A helical minibinder against a Nif11 domain-containing protein

The surface that the binder covers is formed mainly by helices of a Nif11 domain-containing protein from Nostocales. It is rich in methionine, leucine and isoleucine, with charged and polar side chains around its edge. The binder is a helical protein of 86 residues. All structures and binding outcomes described here are predicted by computation, and none has been measured.

Target sequence: MNESLNAAQSELQVMEFLAAALQDKVLLDQLMEAMGAKDNAAIITMAVEHGYNFSQESLHQGLTKIFHLMTPIMQEQNLAVSEE

Starting binder sequence: SEEEEEEILEEIQELVEELMEEVEELEEEVPPEELEEEIMKAIRKSIKKLDKKLRKRGLPKKDRKKYIGIQTFYIVIDLYLHFHSQ

Modelled complex:
């Protein structure tokens, strides 16, 4: 019970930070660079500086969920673009 | 250019805002068992709108994929927060 609630709260913090970054071009550029480098420590540092607190495990799980949801959408779009 | 990128990011934000408004309308009008499918249709429409705008700007395929990726990232995060923050 406590572990499920803590994991849900931590994952929600991940999503809220990512949403905040999407509203700030400078932060978004930094975030995209850190994600491309797989530098989770840098991402957590950026999040703490902006008032968000989550573990590396929660960040990994949150990003994994996001990318799994994105994958079929992006694959569909790649097929449409290729059929130009 | 940096100015063009800022314009495109702003257009993405507007499209995502429009999408989330449509999602709220769908929640009120569509039966729960059909909602996921109708939301997916709305997402596809939003992505096609962006791709059309990017093609009109003359952007190559690589840049179009980049911005559609950002749009999709935004959409997935906003949808997650919408259904998990209530």
């Amino acid at each position: 019970m406590n572990e499920s609630l803590n994991a849900a709260q931590s994952e929600l913090q991940v999503m809220e930070f990512l949403a905040a970054a999407l509203q700030d071009k400078v932060l978004l550029d930094q975030l995209m660079e850190a994600m491309g480098a797989k530098d989770n420590a840098a991402i957590i540092t950026m999040a703490v500086e902006h008032g968000y607190n989550f573990s590396q495990e929660s960040l990994h799980q949150g990003l994994t969920k996001i990318f799994h949801l994105m994958t079929p959408i992006m694959q569909e779009q790649n097929l449409a673009v290729s059929e130009e | 250019s940096e100015e063009e990128e800022e314009e495109i990011l702003e257009e993405i934000q507007e499209l995502v805002e429009e999408l989330m408004e449509e999602v709220e309308e769908l929640e009120e009008e569509v039966p729960p068992e059909e909602l996921e499918e109708e939301i997916m249709k709305a997402i596809r429409k939003s992505i096609k709108k962006l791709d059309k705008k990017l093609r009109k700007r003359g952007l190559p395929k690589k840049d179009r994929k980049k911005y559609i990726g950002i749009q999709t990232f935004y959409i997935v995060i906003d949808l997650y927060l919408h259904f998990h923050s209530q």

At the start, the binder's third helix lies across the nonpolar surface, its first helix passes target K25, and its second meets target I73, E76 and Q77. Mutations always refer to the binder. Each mutant is built from and compared with the incumbent, the best design up to that point.

The first mutant combines E6L and I77M. Binder E6 rests against target K25, and I77 sits among target L18, A19 and I66. The predicted effect is strongly negative. Both replacements keep those partners, but binder I68 loses target M74 and binder I70 loses target M32. A flexible methionine may seat the helix less well than a branched isoleucine, although the two mutations cannot be separated.

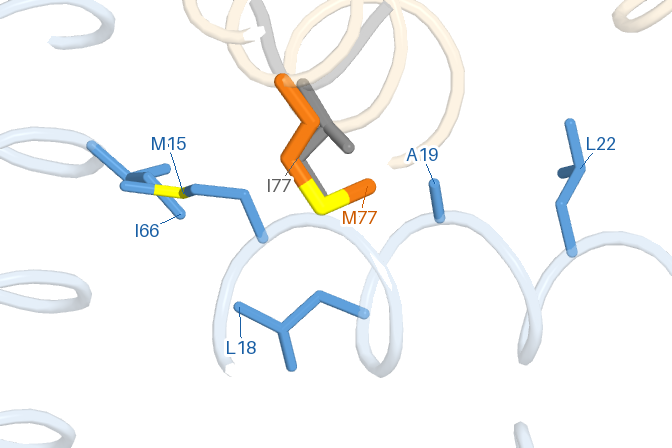
I77M beside target M15, L18, A19, L22 and I66, with the old side chain gray, the new one orange and target residues blue. These views use one predicted model apiece and draw its polar contacts as dashes; the text follows the consensus of the predictions, so the two can differ.

K61E and L81K alter opposite ends of the third helix, where K61 touches target V81 and L81 lies on target M15 and E16. Computed binding goes down. Binder K81 keeps its neighbors and forms a salt bridge with E16, while E61 only grazes the target. An exposed ion pair may be poor compensation for losing leucine beside a methionine.

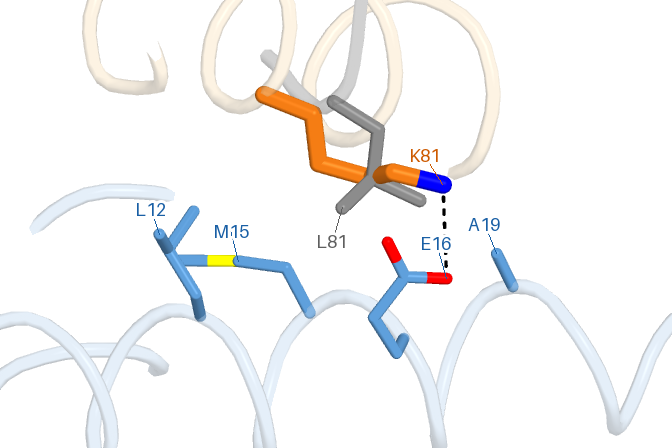
L81K with target L12, M15, E16 and A19.

K61L is paired with I77Y, again replacing the lysine on target V81 and the isoleucine among target L18, A19 and I66. This mutant is predicted to bind far more weakly, and it cannot be placed reliably on the target. Tyrosine plausibly is too bulky for the space that isoleucine fills.

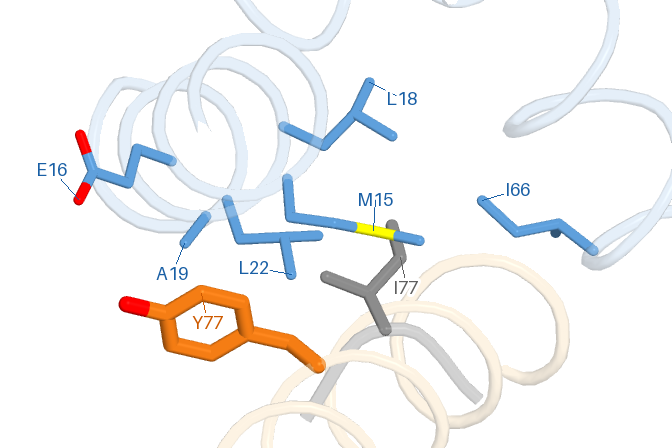
I77Y with target M15, E16, L18, A19, L22 and I66.

E5N and K61I come next. Binder E5 lies against target K25, near the like charge of target D29, and K61 touches target V81. The combination is computed to be unfavorable. I61 still reaches V81, but N5 has no lasting contact, suggesting that the glutamate's approach to K25 may be worth more than relief from D29.

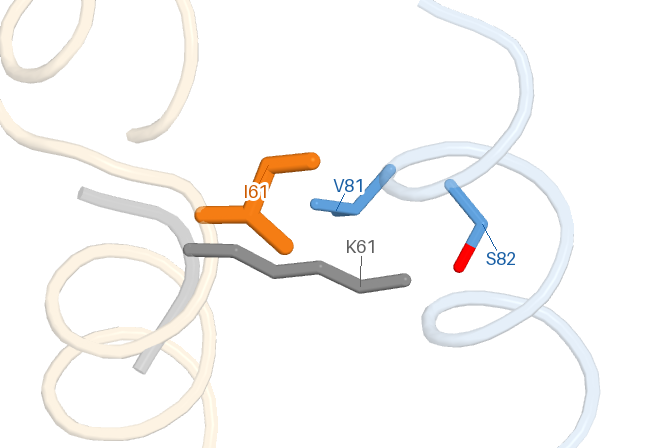
K61I with target V81 and S82.

K61Y and L81Q replace the lysine on target V81 and the leucine on target M15 and E16. Computed binding falls sharply, and no dependable arrangement of the complex emerges. Both polar replacements at binder position 81 thus accompany losses, consistent with a preference for leucine, but each comes with a mutation at position 61.

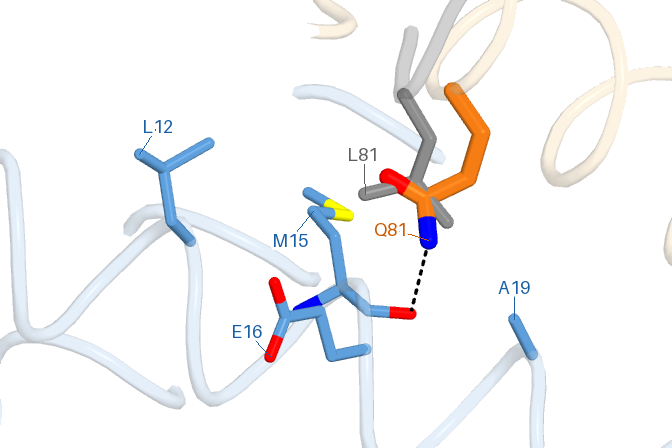
L81Q with target L12, M15, E16 and A19.

Another mutant carries K65N, Y74W and D78E. Binder K65 skims target M74 and N78, Y74 lies on target L22 and hydrogen-bonds to target Q23, and D78 has no consistent partner. The predicted effect is positive, and all three mutations enter the incumbent. W74 rests on L22 and Q23, E78 brushes target A19, N65 stays clear, and binder I77 now also reaches target M15. The helix may settle better, but the contacts single out no one cause.

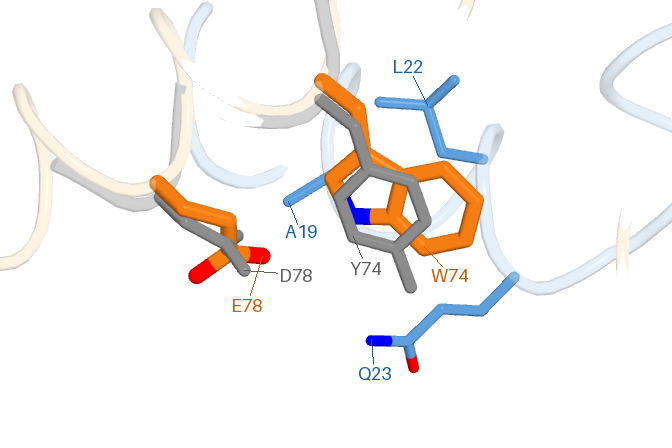
Y74W and D78E with target A19, L22 and Q23.

E2L and I77S replace a glutamate that grazes target K25 and the isoleucine held by target M15, L18, A19 and I66. The pair is computed to be highly unfavorable. L2 makes no stable contact, S77 scarcely reaches M15 and I66, and binder F73 loses target L22. A small polar serine probably leaves a nonpolar hollow unfilled.

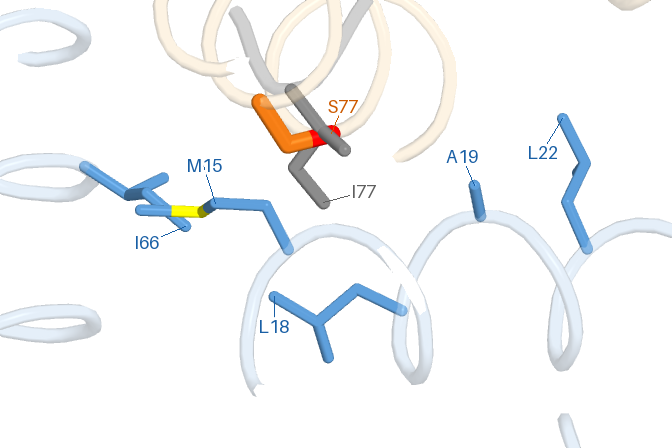
I77S with target M15, L18, A19, L22 and I66.

I47R, F73Y and V76I are made together. Binder I47 touches target Q77, F73 is surrounded by target L18, L22, M35, I66, F67 and M70, and V76 lies on target I66, L69 and M70. Computed binding drops steeply. R47 gains a salt bridge with target E76 and a hydrogen bond to Q77, and I76 keeps the valine's partners, but Y73 loses L18, M35 and F67. The likeliest explanation is that this nonpolar pocket accommodates a hydroxyl group poorly.

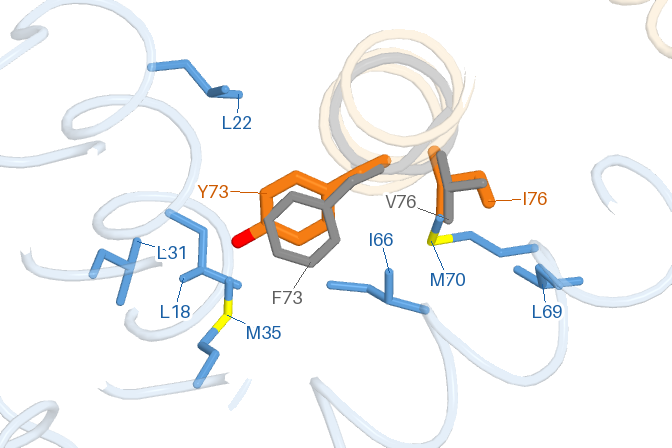
F73Y and V76I with target L18, L22, L31, M35, I66, L69 and M70.

F73V, I77M and E78R change the phenylalanine in that pocket, the isoleucine beside target M15, L18, A19 and I66, and the glutamate brushing A19. The mutant is predicted to bind much more weakly, with no trustworthy placement on the target. Shrinking one central side chain while loosening its neighbor may undermine the core of the interface.

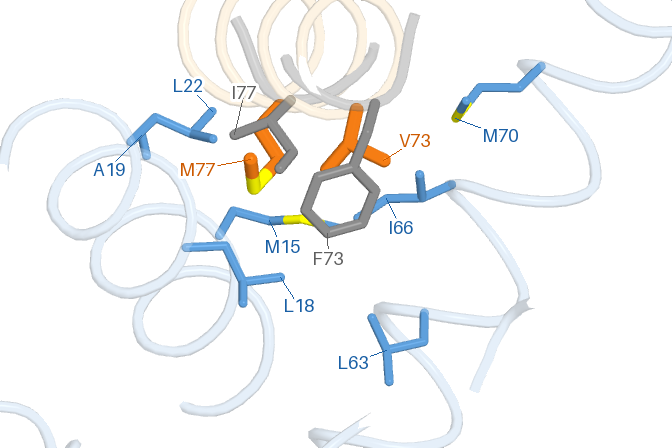
I77M and F73V with target M15, L18, A19, L22, L63, I66 and M70.

T72V and Y80I both remove a hydroxyl group. Binder T72 lies on target M70, I73 and M74, while Y80 touches target M15 and E11, hydrogen-bonding to the latter. Computed binding goes up, and both mutations are kept. V72 has the threonine's partners, I80 trades E11 for target K65 and L69 while retaining M15, and binder H84 gains target L12. Aliphatic side chains apparently match this surface well enough to outweigh the lost hydrogen bond, though either mutation could be responsible.

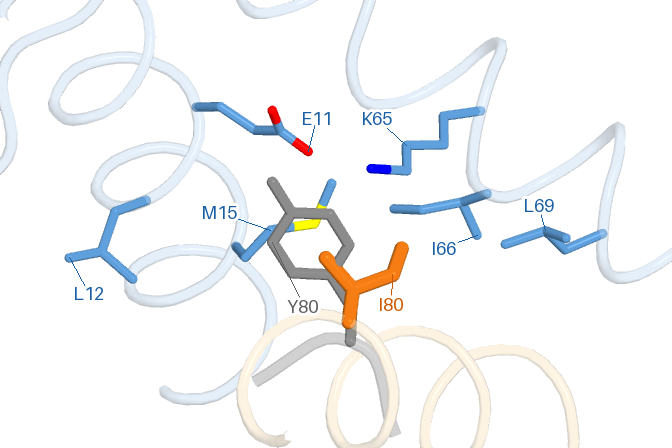
Y80I with target E11, L12, M15, K65, I66 and L69.

E5R, K61R and I70T follow. Binder E5 now forms a salt bridge with target K25, still near D29, while K61 touches target V81 and I70 lies on target M32. The predicted effect is negative. R5 pairs with D29 instead, R61 stays on V81, and T70 hardly reaches M32. Exchanging one salt bridge for another may gain little, while the methionine loses nonpolar cover.

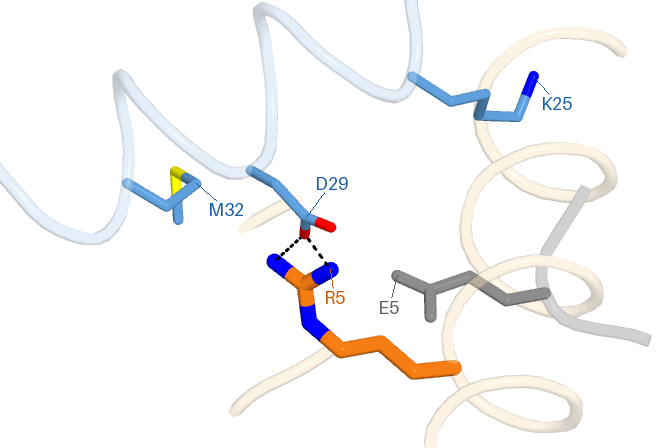
E5R with target K25, D29 and M32.

L9I and W74F replace the leucine on target K25 and L28 and the tryptophan on target L22 and Q23. Computed binding is essentially unchanged, so the incumbent stands. I9 keeps only L28, whereas F74 meets target A19, A21, L22 and L28. This edge of the site seems to accept alternative packing, unless a gain and a loss cancel.

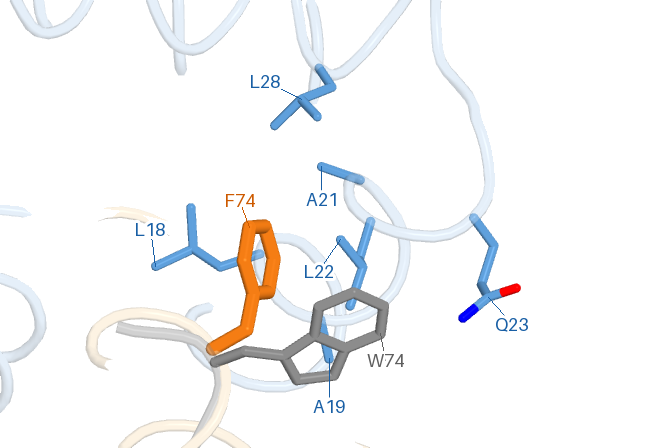
W74F with target L18, A19, A21, L22, Q23 and L28.

V72E and I80K introduce charges where valine lies on target M70, I73 and M74 and isoleucine on target M15, K65 and L69. The predicted effect is large and negative, and the binder's position becomes uncertain. Burying charges against these mostly nonpolar residues is probably costly, and binder K80 could also repel target K65.

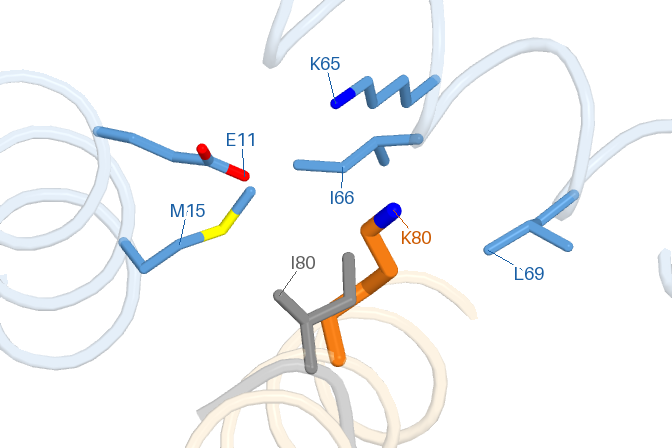
I80K with target E11, M15, K65, I66 and L69.

E6I and G69W act at positions that only skim the target, E6 at K25 and G69 at M70 and M74. This mutant is predicted to bind more tightly and becomes the incumbent. I6 rests on K25, and W69 spreads over target M32, F67, M70 and M74. The indole ring probably covers nonpolar surface that glycine leaves open, although I6 may contribute too.

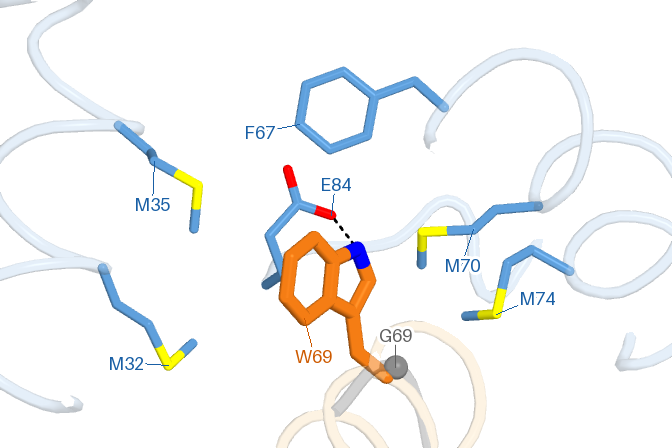
G69W with target M32, M35, F67, M70, M74 and E84.

Q13M and F73M replace a glutamine grazing target Q23 and the phenylalanine enclosed by target L18, L22, M35, I66, F67 and M70. Computed binding goes down. Binder M13 finds no regular partner, and M73 retains only target M35 and M70. Nonpolar character alone seems insufficient in this pocket, which the phenyl ring fills more completely.

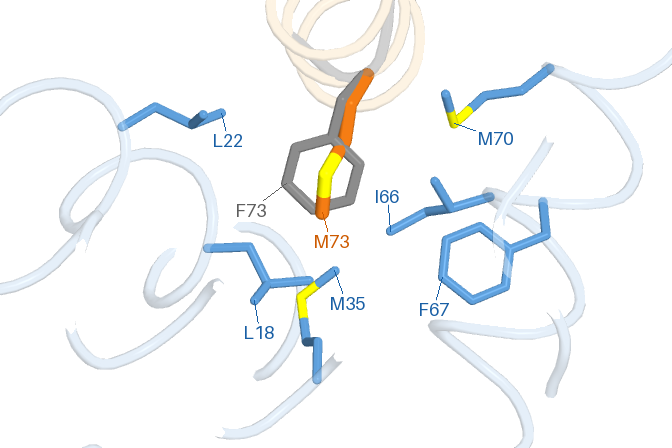
F73M with target L18, L22, M35, I66, F67 and M70.

M40K and W74A remove the methionine on target I73 and the tryptophan on target L22 and Q23. The predicted effect is roughly neutral, and the incumbent is retained. Binder K40 leaves the interface, while A74 still touches L22. A large ring at position 74 therefore appears dispensable, which cautions against crediting Y74W for the earlier gain.

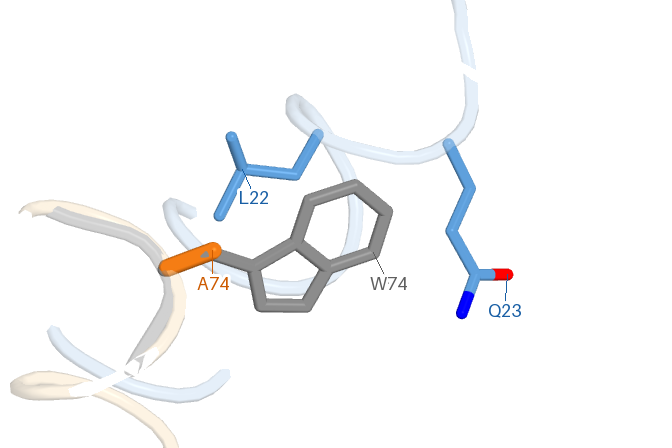
W74A with target L22 and Q23.

The best design overall carries E6I, K65N, G69W, T72V, Y74W, D78E and Y80I. It is predicted to bind far more tightly than the starting design, with a confidently modelled interface.

Final binder sequence: SEEEEIEILEEIQELVEELMEEVEELEEEVPPEELEEEIMKAIRKSIKKLDKKLRKRGLPKKDRNKYIWIQVFWIVIELILHFHSQ

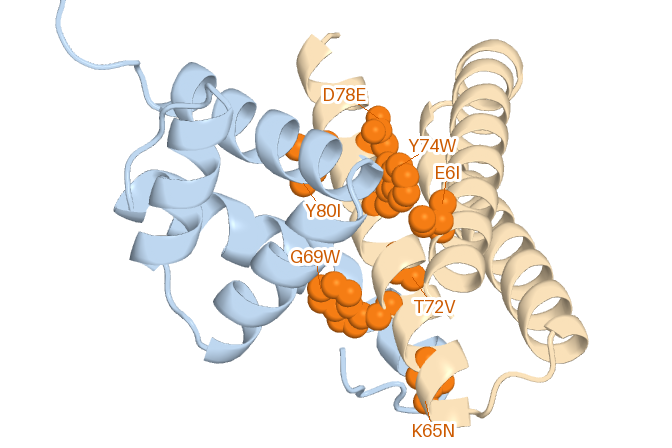
The final complex, with the target pale blue, the binder pale orange and side chains that differ from the start as orange spheres.

For this target, the predictions favor a continuous nonpolar face on the binder's third helix. At its center are binder F73, in the pocket lined by target L18, L22, M35, I66, F67 and M70, and binder I77, against target M15, L18, A19 and I66. Every mutant that replaces either is predicted to bind more weakly. Around them, the favored binder side chains are a large aromatic at 69, over target M32, F67, M70 and M74, and aliphatic groups at 72, 76, 80 and 81, covering target M70, I73, M74, I66, L69 and M15. At the rim, glutamate at binder position 5 appears to suit target K25, while positions 9, 40 and 74 seem tolerant.

These preferences are inferred from mutations made in combination. They argue against charged or polar groups on the central face, against changing the size or shape of binder residues 73 and 77, and against giving up nonpolar packing for a peripheral salt bridge.